# Nanobody substitutions against a bacterial CPXCG motif-containing cysteine-rich protein

Target sequence: MSQSKCPVCNCKQFHVKNPDDEYDVYEFECREGEICFEEDLDDEECPVVADDTETYCNACAWHDKFAKIKK

Starting nanobody (VHH): QLQLQESGPGLVKPSETLSLTCTVSGGSYSLLDYLWGWIRQPPGKGLEWIGHIYDGVITHYNPSLENRVTISVDTSKNQFSLKLSSVTAADTAVYYCARVVPRGHRPGELLIRYRGQGTLVTVSS

Predicted complex (target, then binder):
């Protein structure tokens, strides 16, 4: 079963930043290319995570384009 | 929804060890998959990062405290803990446990995602 992992620390949890608020993030896992946001994210403001979206590891300093961890 | 609750003695004598436990509930996530931290706020001062732990074994501590701090995880109890040895009055603070994510390149640059209510620990004779 394909699950995306951070290439540095193997963490399965990632986030993207809210462009309108630098202190707000959207956390997710990625399984077989599918974005699964954290369960308490349920409003219509779910972000688009595209291949070129800057994506951050939840456990270390790694960040890069989403395409780098998409599987 | 994830809930965090600090527990431990509110009064600790100088030179003794401050020991706190954070109980994590309300989530379906393994404690090993997340970054868990301890922060504190001394009276009249801002928040100070103490340390955090990932995967039950990977720790980062504030360099100013690192010789006195141990953070550990007990997955069987859904708890993680703080021990701070050789305390002085300067260690009096409100202590918070938290689930955090990195914000920057340095270990102490963290964004708090969930935080407990906090517990006051007073170091006094």
């Amino acid at each position: 079963m394909s699950q995306s992992k951070c290439p540095v620390c193997n963490c399965k949890q990632f986030h993207v930043k809210n462009p309108d608020d630098e202190y707000d993030v959207y956390e997710f896992e990625c399984r077989e290319g599918e974005i699964c946001f954290e369960e308490d994210l349920d409003d219509e403001e779910c972000p688009v995570v595209a291949d070129d979206t800057e994506t951050y590891c939840n456990a270390c300093a790694w960040h890069d384009k989403f395409a780098k961890i998409k599987k | 929804q994830l809930q965090l609750q600090e527990s431990g003695p509110g009064l600790v004598k100088p030179s003794e060890t401050l020991s706190l436990t954070c109980t994590v509930s309300g989530g379906s996530y393994s404690l090993l998959d997340y970054l868990w931290g301890w922060i504190r706020q001394p009276p009249g001062k801002g928040l100070e990062w103490i340390g955090h732990i990932y995967d039950g074994v990977i720790t980062h501590y504030n360099p100013s405290l690192e010789n006195r701090v141990t953070i550990s995880v007990d997955t069987s109890k859904n708890q993680f803990s703080l021990k701070l040895s050789s305390v002085t009055a300067a260690d009096t603070a409100v202590y918070y446990c938290a689930r955090v994510v990195p914000r920057g390149h340095r270990p102490g640059e963290l964004l708090i995602r969930y935080r407990g209510q906090g517990t006051l620990v007073t170091v006094s004779s």

The site on this cysteine-rich protein comprised strand residues H15, K17, V25, E27 and C57, and loop residues C9, C11, Q13, Y23, E38 and N58 to A61. The nanobody reached it with all three CDR loops. Numbering runs sequentially along each chain, without an antibody scheme.

Every structure and outcome here was computed, and none was measured. Each candidate was made from, and compared with, the best design so far, called the parent.

## 1. R103->F and R113->H

In CDR3, R103 lay against target Y23. R113 touched target V25, hydrogen-bonded to its backbone and formed salt bridges with target E27 and E38. The candidate was predicted to bind far worse, and no reliable complex emerged. A short, mostly neutral histidine probably could not maintain the salt bridges, though either substitution may have been responsible.

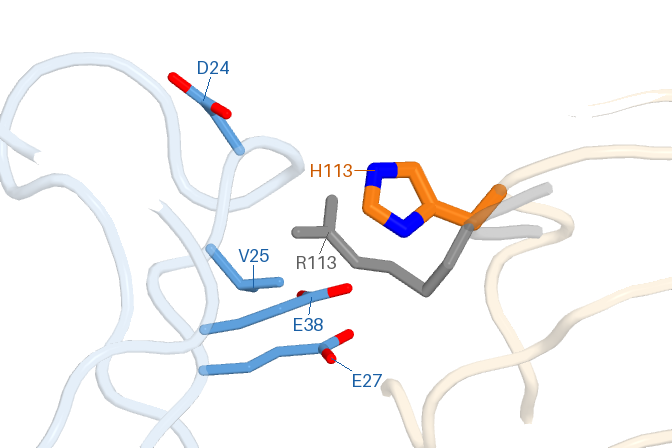
R113->H is shown with the old side chain in gray, the new one in orange, and target D24, V25, E27 and E38 in blue. Dashes in these pictures mark polar contacts in a single prediction; a bond that most other predictions lack is treated as absent in the text.

## 2. Y54->F, D55->N and V100->L

CDR2's Y54 rested on target C11 and A59, its neighbour D55 had no lasting contact, and CDR3's V100 grazed target N58. By the model, this candidate was less likely to bind. F54 added target C9, while N55 and L100 gained nothing. Elsewhere, binder R103 and R113 gained polar contacts with target E22 and E39, respectively, but V101 lost its packing against target N58, as did R113 against target V25. Looser CDR3 packing may have outweighed the gains.

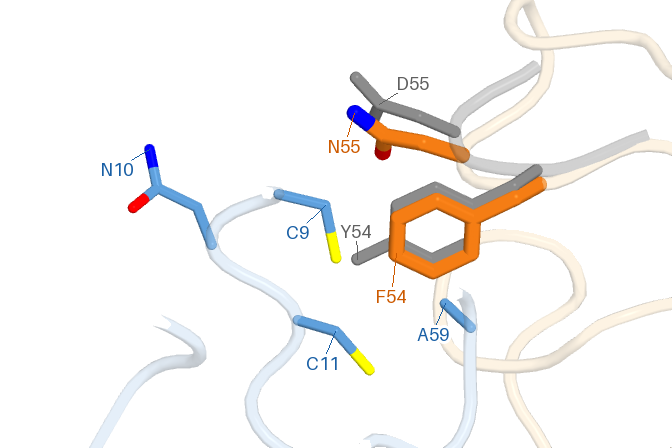
Y54->F and D55->N appear with target C9, N10, C11 and A59.

## 3. P102->R

P102 in CDR3 sat against target N58, A59 and C60. With arginine there, the nanobody was predicted to bind better and became the parent. R102 kept that packing and added a backbone-to-backbone hydrogen bond with target N58. Proline has no amide hydrogen to donate, so the benefit plausibly came from the backbone more than from the new charge.

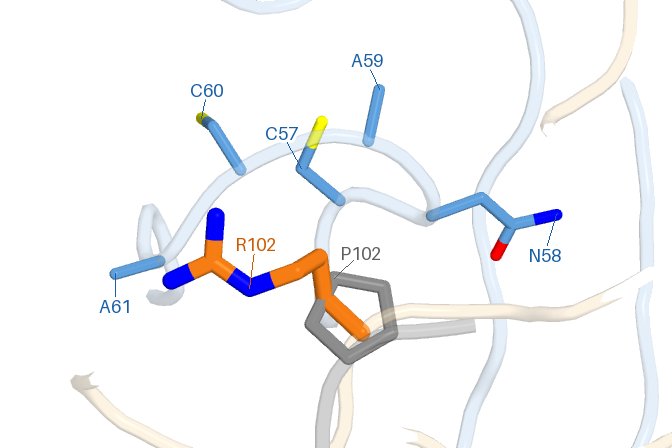
P102->R is shown beside target C57 to A61.

## 4. Y29->R, Y54->L and L111->G

Y29 in CDR1 brushed target E39, Y54 contacted target C11 and A59, and L111 in CDR3 leaned on target Y23 and V25. Predicted binding was far worse, with no dependable placement on the target. Removing the leucine side chain at 111 and the ring at 54 may have weakened separate nonpolar patches at once.

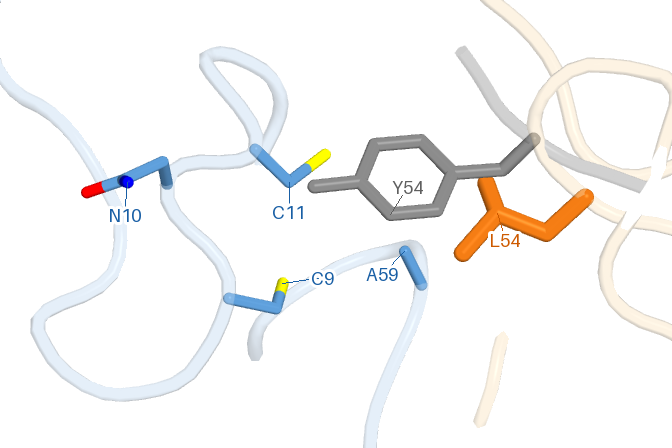
Y54->L is drawn with target C9, N10, C11 and A59.

## 5. Y29->N and G104->Y

Both old residues made only glancing contact, Y29 with target E39 and CDR3's G104 with target A61. The model rated the candidate much less likely to bind and could not settle on a complex. Those light contacts did not explain the drop, though the loop may have needed glycine's flexibility or small size.

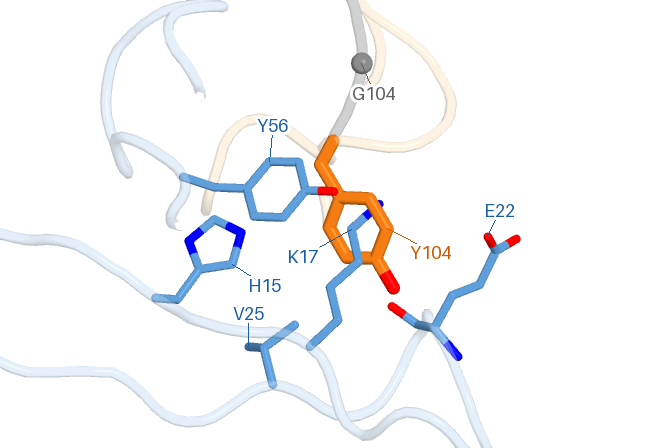
G104->Y is laid onto the parent's pose, with target H15, K17, E22, V25 and Y56.

## 6. V101->S

V101 in CDR3 nestled against target H15 and N58. With this substitution alone, the nanobody was predicted to bind far worse. Its position on the target became uncertain, suggesting that small, polar serine could not replace valine's branched, nonpolar surface.

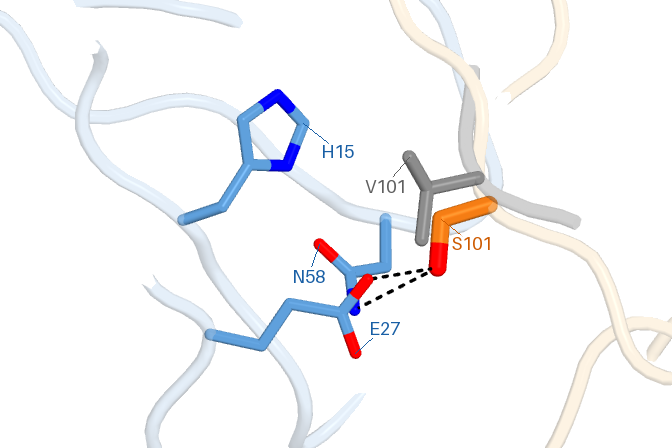
V101->S appears among target H15, E27 and N58.

## 7. D33->T, Y34->N and V101->S

In CDR1, D33 formed a salt bridge with target K12 but lay near the like-charged target E29, and Y34 rested on target Q13. V101 met target H15 and N58. Binding was much less likely by the model, which gave no trustworthy pose. V101->S had caused such a drop alone, so little could be learned about the CDR1 substitutions.

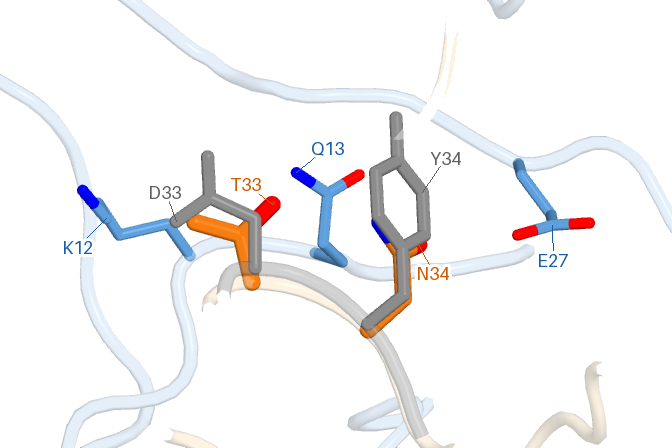
D33->T and Y34->N are overlaid on the parent's pose near target K12, Q13 and E27.

## 8. R99->N and H105->Y

Within CDR3, R99 paired with the charges of target E27 and E38, while H105 skimmed target A61. This candidate was predicted to bind far worse and could not be placed reliably. Asparagine lacks arginine's charge and reach, making lost salt bridges a likely cause, although Y105 may have contributed.

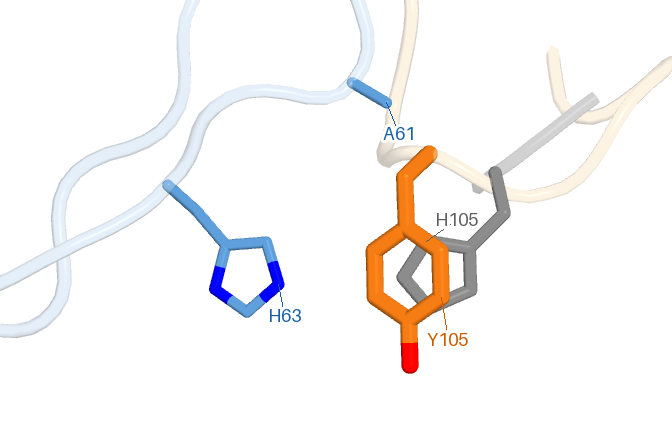
H105->Y is laid onto the parent's pose beside target A61 and H63.

## 9. R99->F, L111->F and Y114->D

R99 bridged to target E27 and E38, L111 touched target Y23 and V25, and Y114, also in CDR3, hydrogen-bonded to target E38. The model judged the result far less likely to bind and offered no convincing complex. Removing a positive charge and adding a negative one probably suited this acidic patch poorly. The effect of F111 could not be separated.

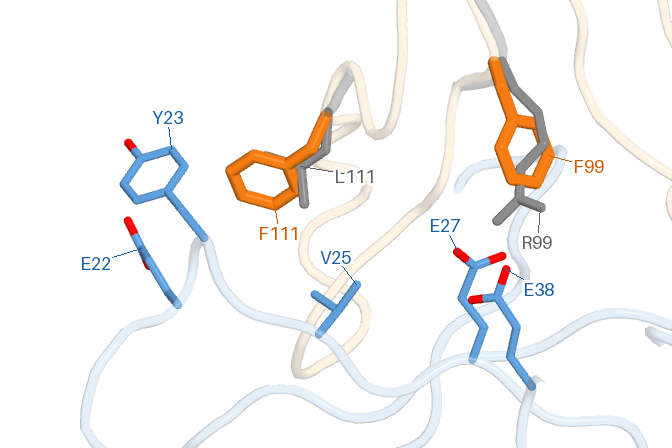
L111->F and R99->F are overlaid on the parent's pose with target E22, Y23, V25, E27 and E38.

## 10. Y29->K and V101->Q

Y29 lightly touched target E39, and V101 lay against target H15 and N58. Much worse binding was predicted, with the pose left unresolved. Glutamine is larger than valine and serine smaller, but both are polar, which pointed to a nonpolar preference at 101. A role for K29 remained possible.

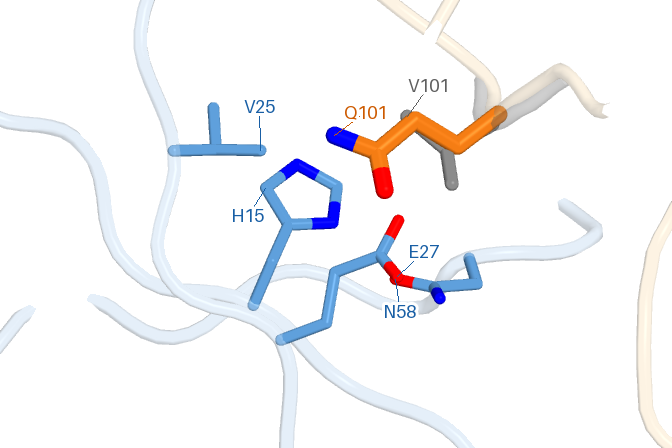
V101->Q is shown with target H15, V25, E27 and N58.

## 11. L35->S

In the parent, CDR1's L35 packed against target N58 and A59. The serine version was predicted to bind worse. S35 only just reached those residues, and binder R102 lost its packing against target N58. Leucine's bulk therefore seemed both to cover this target loop and to support the neighbouring CDR3 contact.

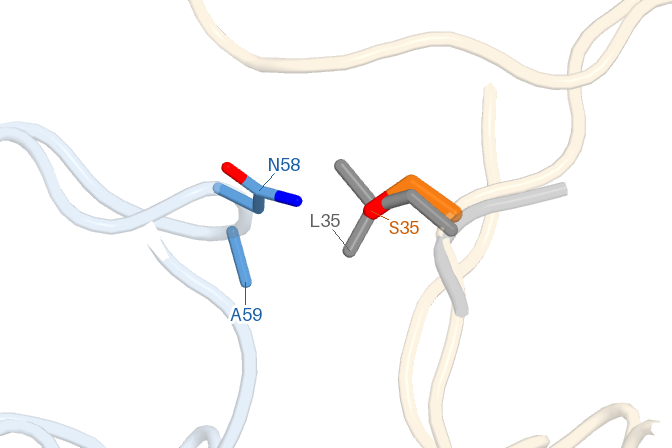
L35->S is drawn beside target N58 and A59.

## 12. Y54->F and R102->P

Y54 touched target C11 and A59, while R102 lay along target N58 to C60 and made its backbone bond to N58. The candidate was predicted to bind about as well as the parent, which was retained. Both positions kept their packing, but the hydrogen bond disappeared. Since arginine had beaten proline in candidate 3, phenylalanine may have offset the loss.

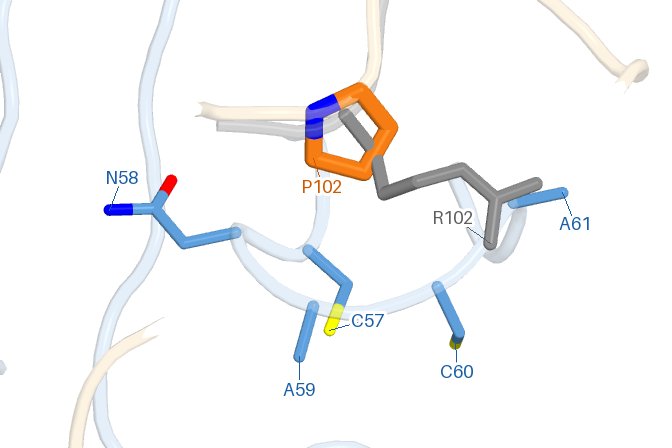
R102->P appears alongside target C57 to A61.

## 13. R99->I

R99 formed salt bridges with target E27 and E38. Isoleucine made the nanobody far less likely to bind, by the model, and left no credible pose. This isolated the position also changed in candidates 8 and 9. Polar, aromatic and aliphatic replacements had all accompanied large drops, implying that the glutamates called for a long, positive side chain.

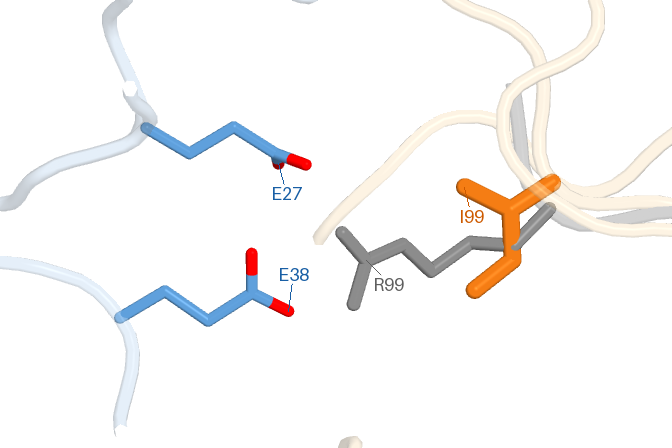
R99->I is laid onto the parent's pose next to target E27 and E38.

## 14. Y29->G, Y54->W and Y114->R

Y29 grazed target E39, Y54 rested on target C11 and A59, and Y114 hydrogen-bonded to target E38. The combination was predicted to bind better, and all three substitutions passed into the new parent. W54 kept the packing, extended it to target C9 and hydrogen-bonded to that residue's backbone. Neither G29 nor R114 made a persistent contact. The larger ring may have helped, as may extra positive charge near the acidic patch, but neither was tested alone.

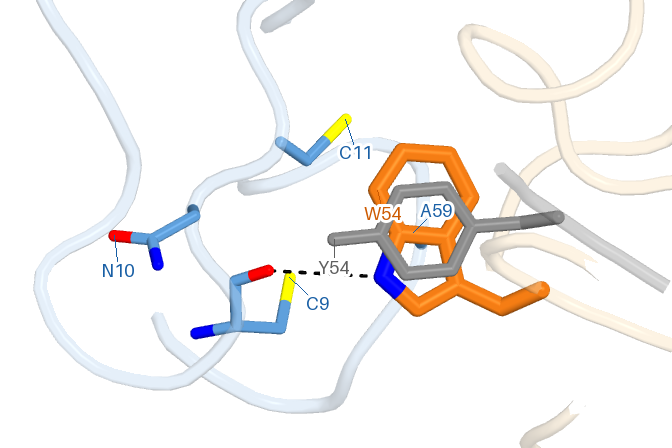
Y54->W is shown with target C9, N10, C11 and A59.

## 15. L35->D, R103->A and H105->N

L35 contacted target A59, R103 leaned on target Y23, and H105 brushed target A61. The prediction was for far worse binding, without a well-defined complex. As with serine earlier, a polar residue at 35 probably fitted poorly, and alanine at 103 may have been too short to cover the target's tyrosine.

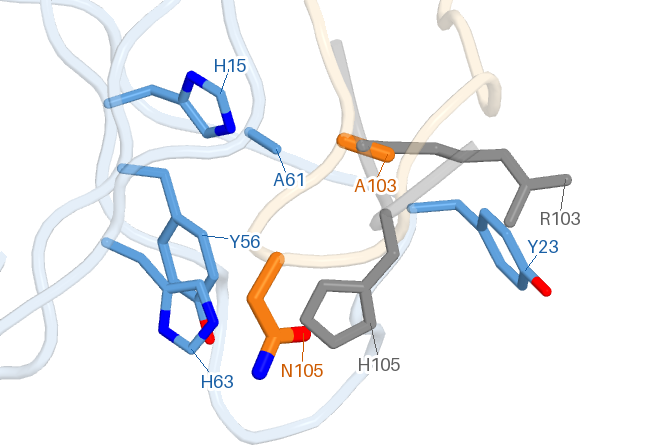
R103->A and H105->N are overlaid on the parent's pose with target H15, Y23, Y56, A61 and H63.

## 16. W54->F and R103->I

W54 covered target C9, C11 and A59 and bonded to the C9 backbone, while R103 touched target Y23. By the model, this candidate was more likely to bind, and both substitutions were kept. F54 preserved the packing without the hydrogen bond. I103 still met target Y23 and added a hydrogen bond from its own backbone to target K17, while binder D33 lost its salt bridge with target K12. Branched isoleucine may have positioned the loop more favorably, though the credit could not be divided.

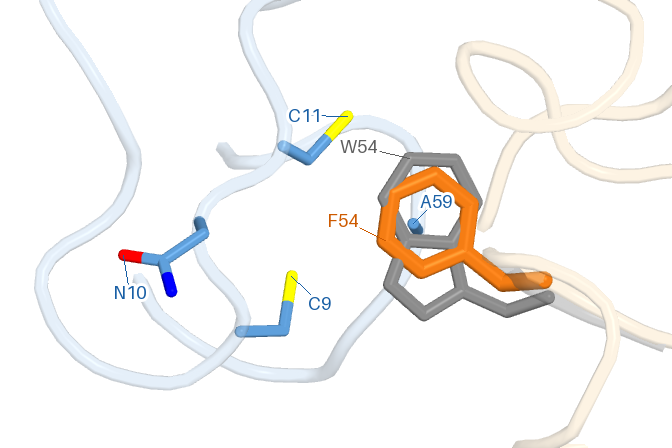
W54->F is drawn with target C9, N10, C11 and A59.

## The resulting design

Candidate 16 was the best overall and was predicted to bind far better than the start, with a confidently modelled interface. It carried Y29->G, Y54->F, P102->R, R103->I and Y114->R.

Final sequence: QLQLQESGPGLVKPSETLSLTCTVSGGSGSLLDYLWGWIRQPPGKGLEWIGHIFDGVITHYNPSLENRVTISVDTSKNQFSLKLSSVTAADTAVYYCARVVRIGHRPGELLIRRRGQGTLVTVSS

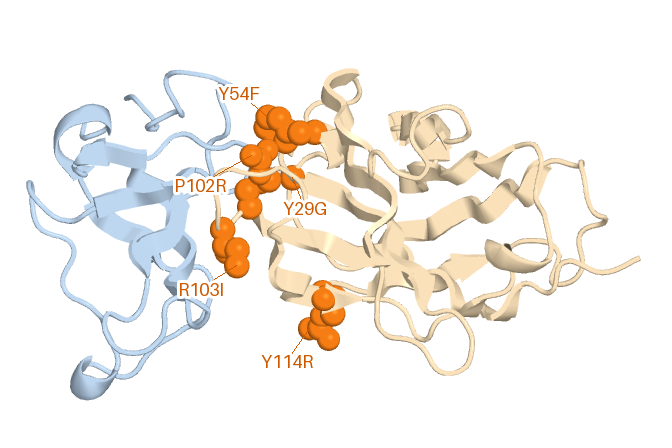
The whole final complex shows the target in pale blue, the nanobody in pale orange and the side chains that differ from the start as orange spheres.

## What the predictions favored

CDR3 carried most of the interface. The predictions favored arginine at binder position 99, facing target E27 and E38, and a compact nonpolar valine at 101, beside target N58. At 102 they preferred arginine to proline, probably for its backbone bond to target N58. In CDR1, they favored a bulky nonpolar leucine at 35, over target A59. Single substitutions supported each of these preferences.

Evidence from combined substitutions was less certain. It favored an aromatic ring at binder position 54 against target C9, C11 and A59, aliphatic I103 and L111 around target Y23, and positive R113 near target E27. Binder Y34 remained against target Q13.

The changes to avoid, by these predictions, were removing the charge at binder position 99 and placing polar residues at 35 or 101. Replacing R113, stripping the side chain from L111 and enlarging G104 also looked risky, although each was tried only alongside other substitutions.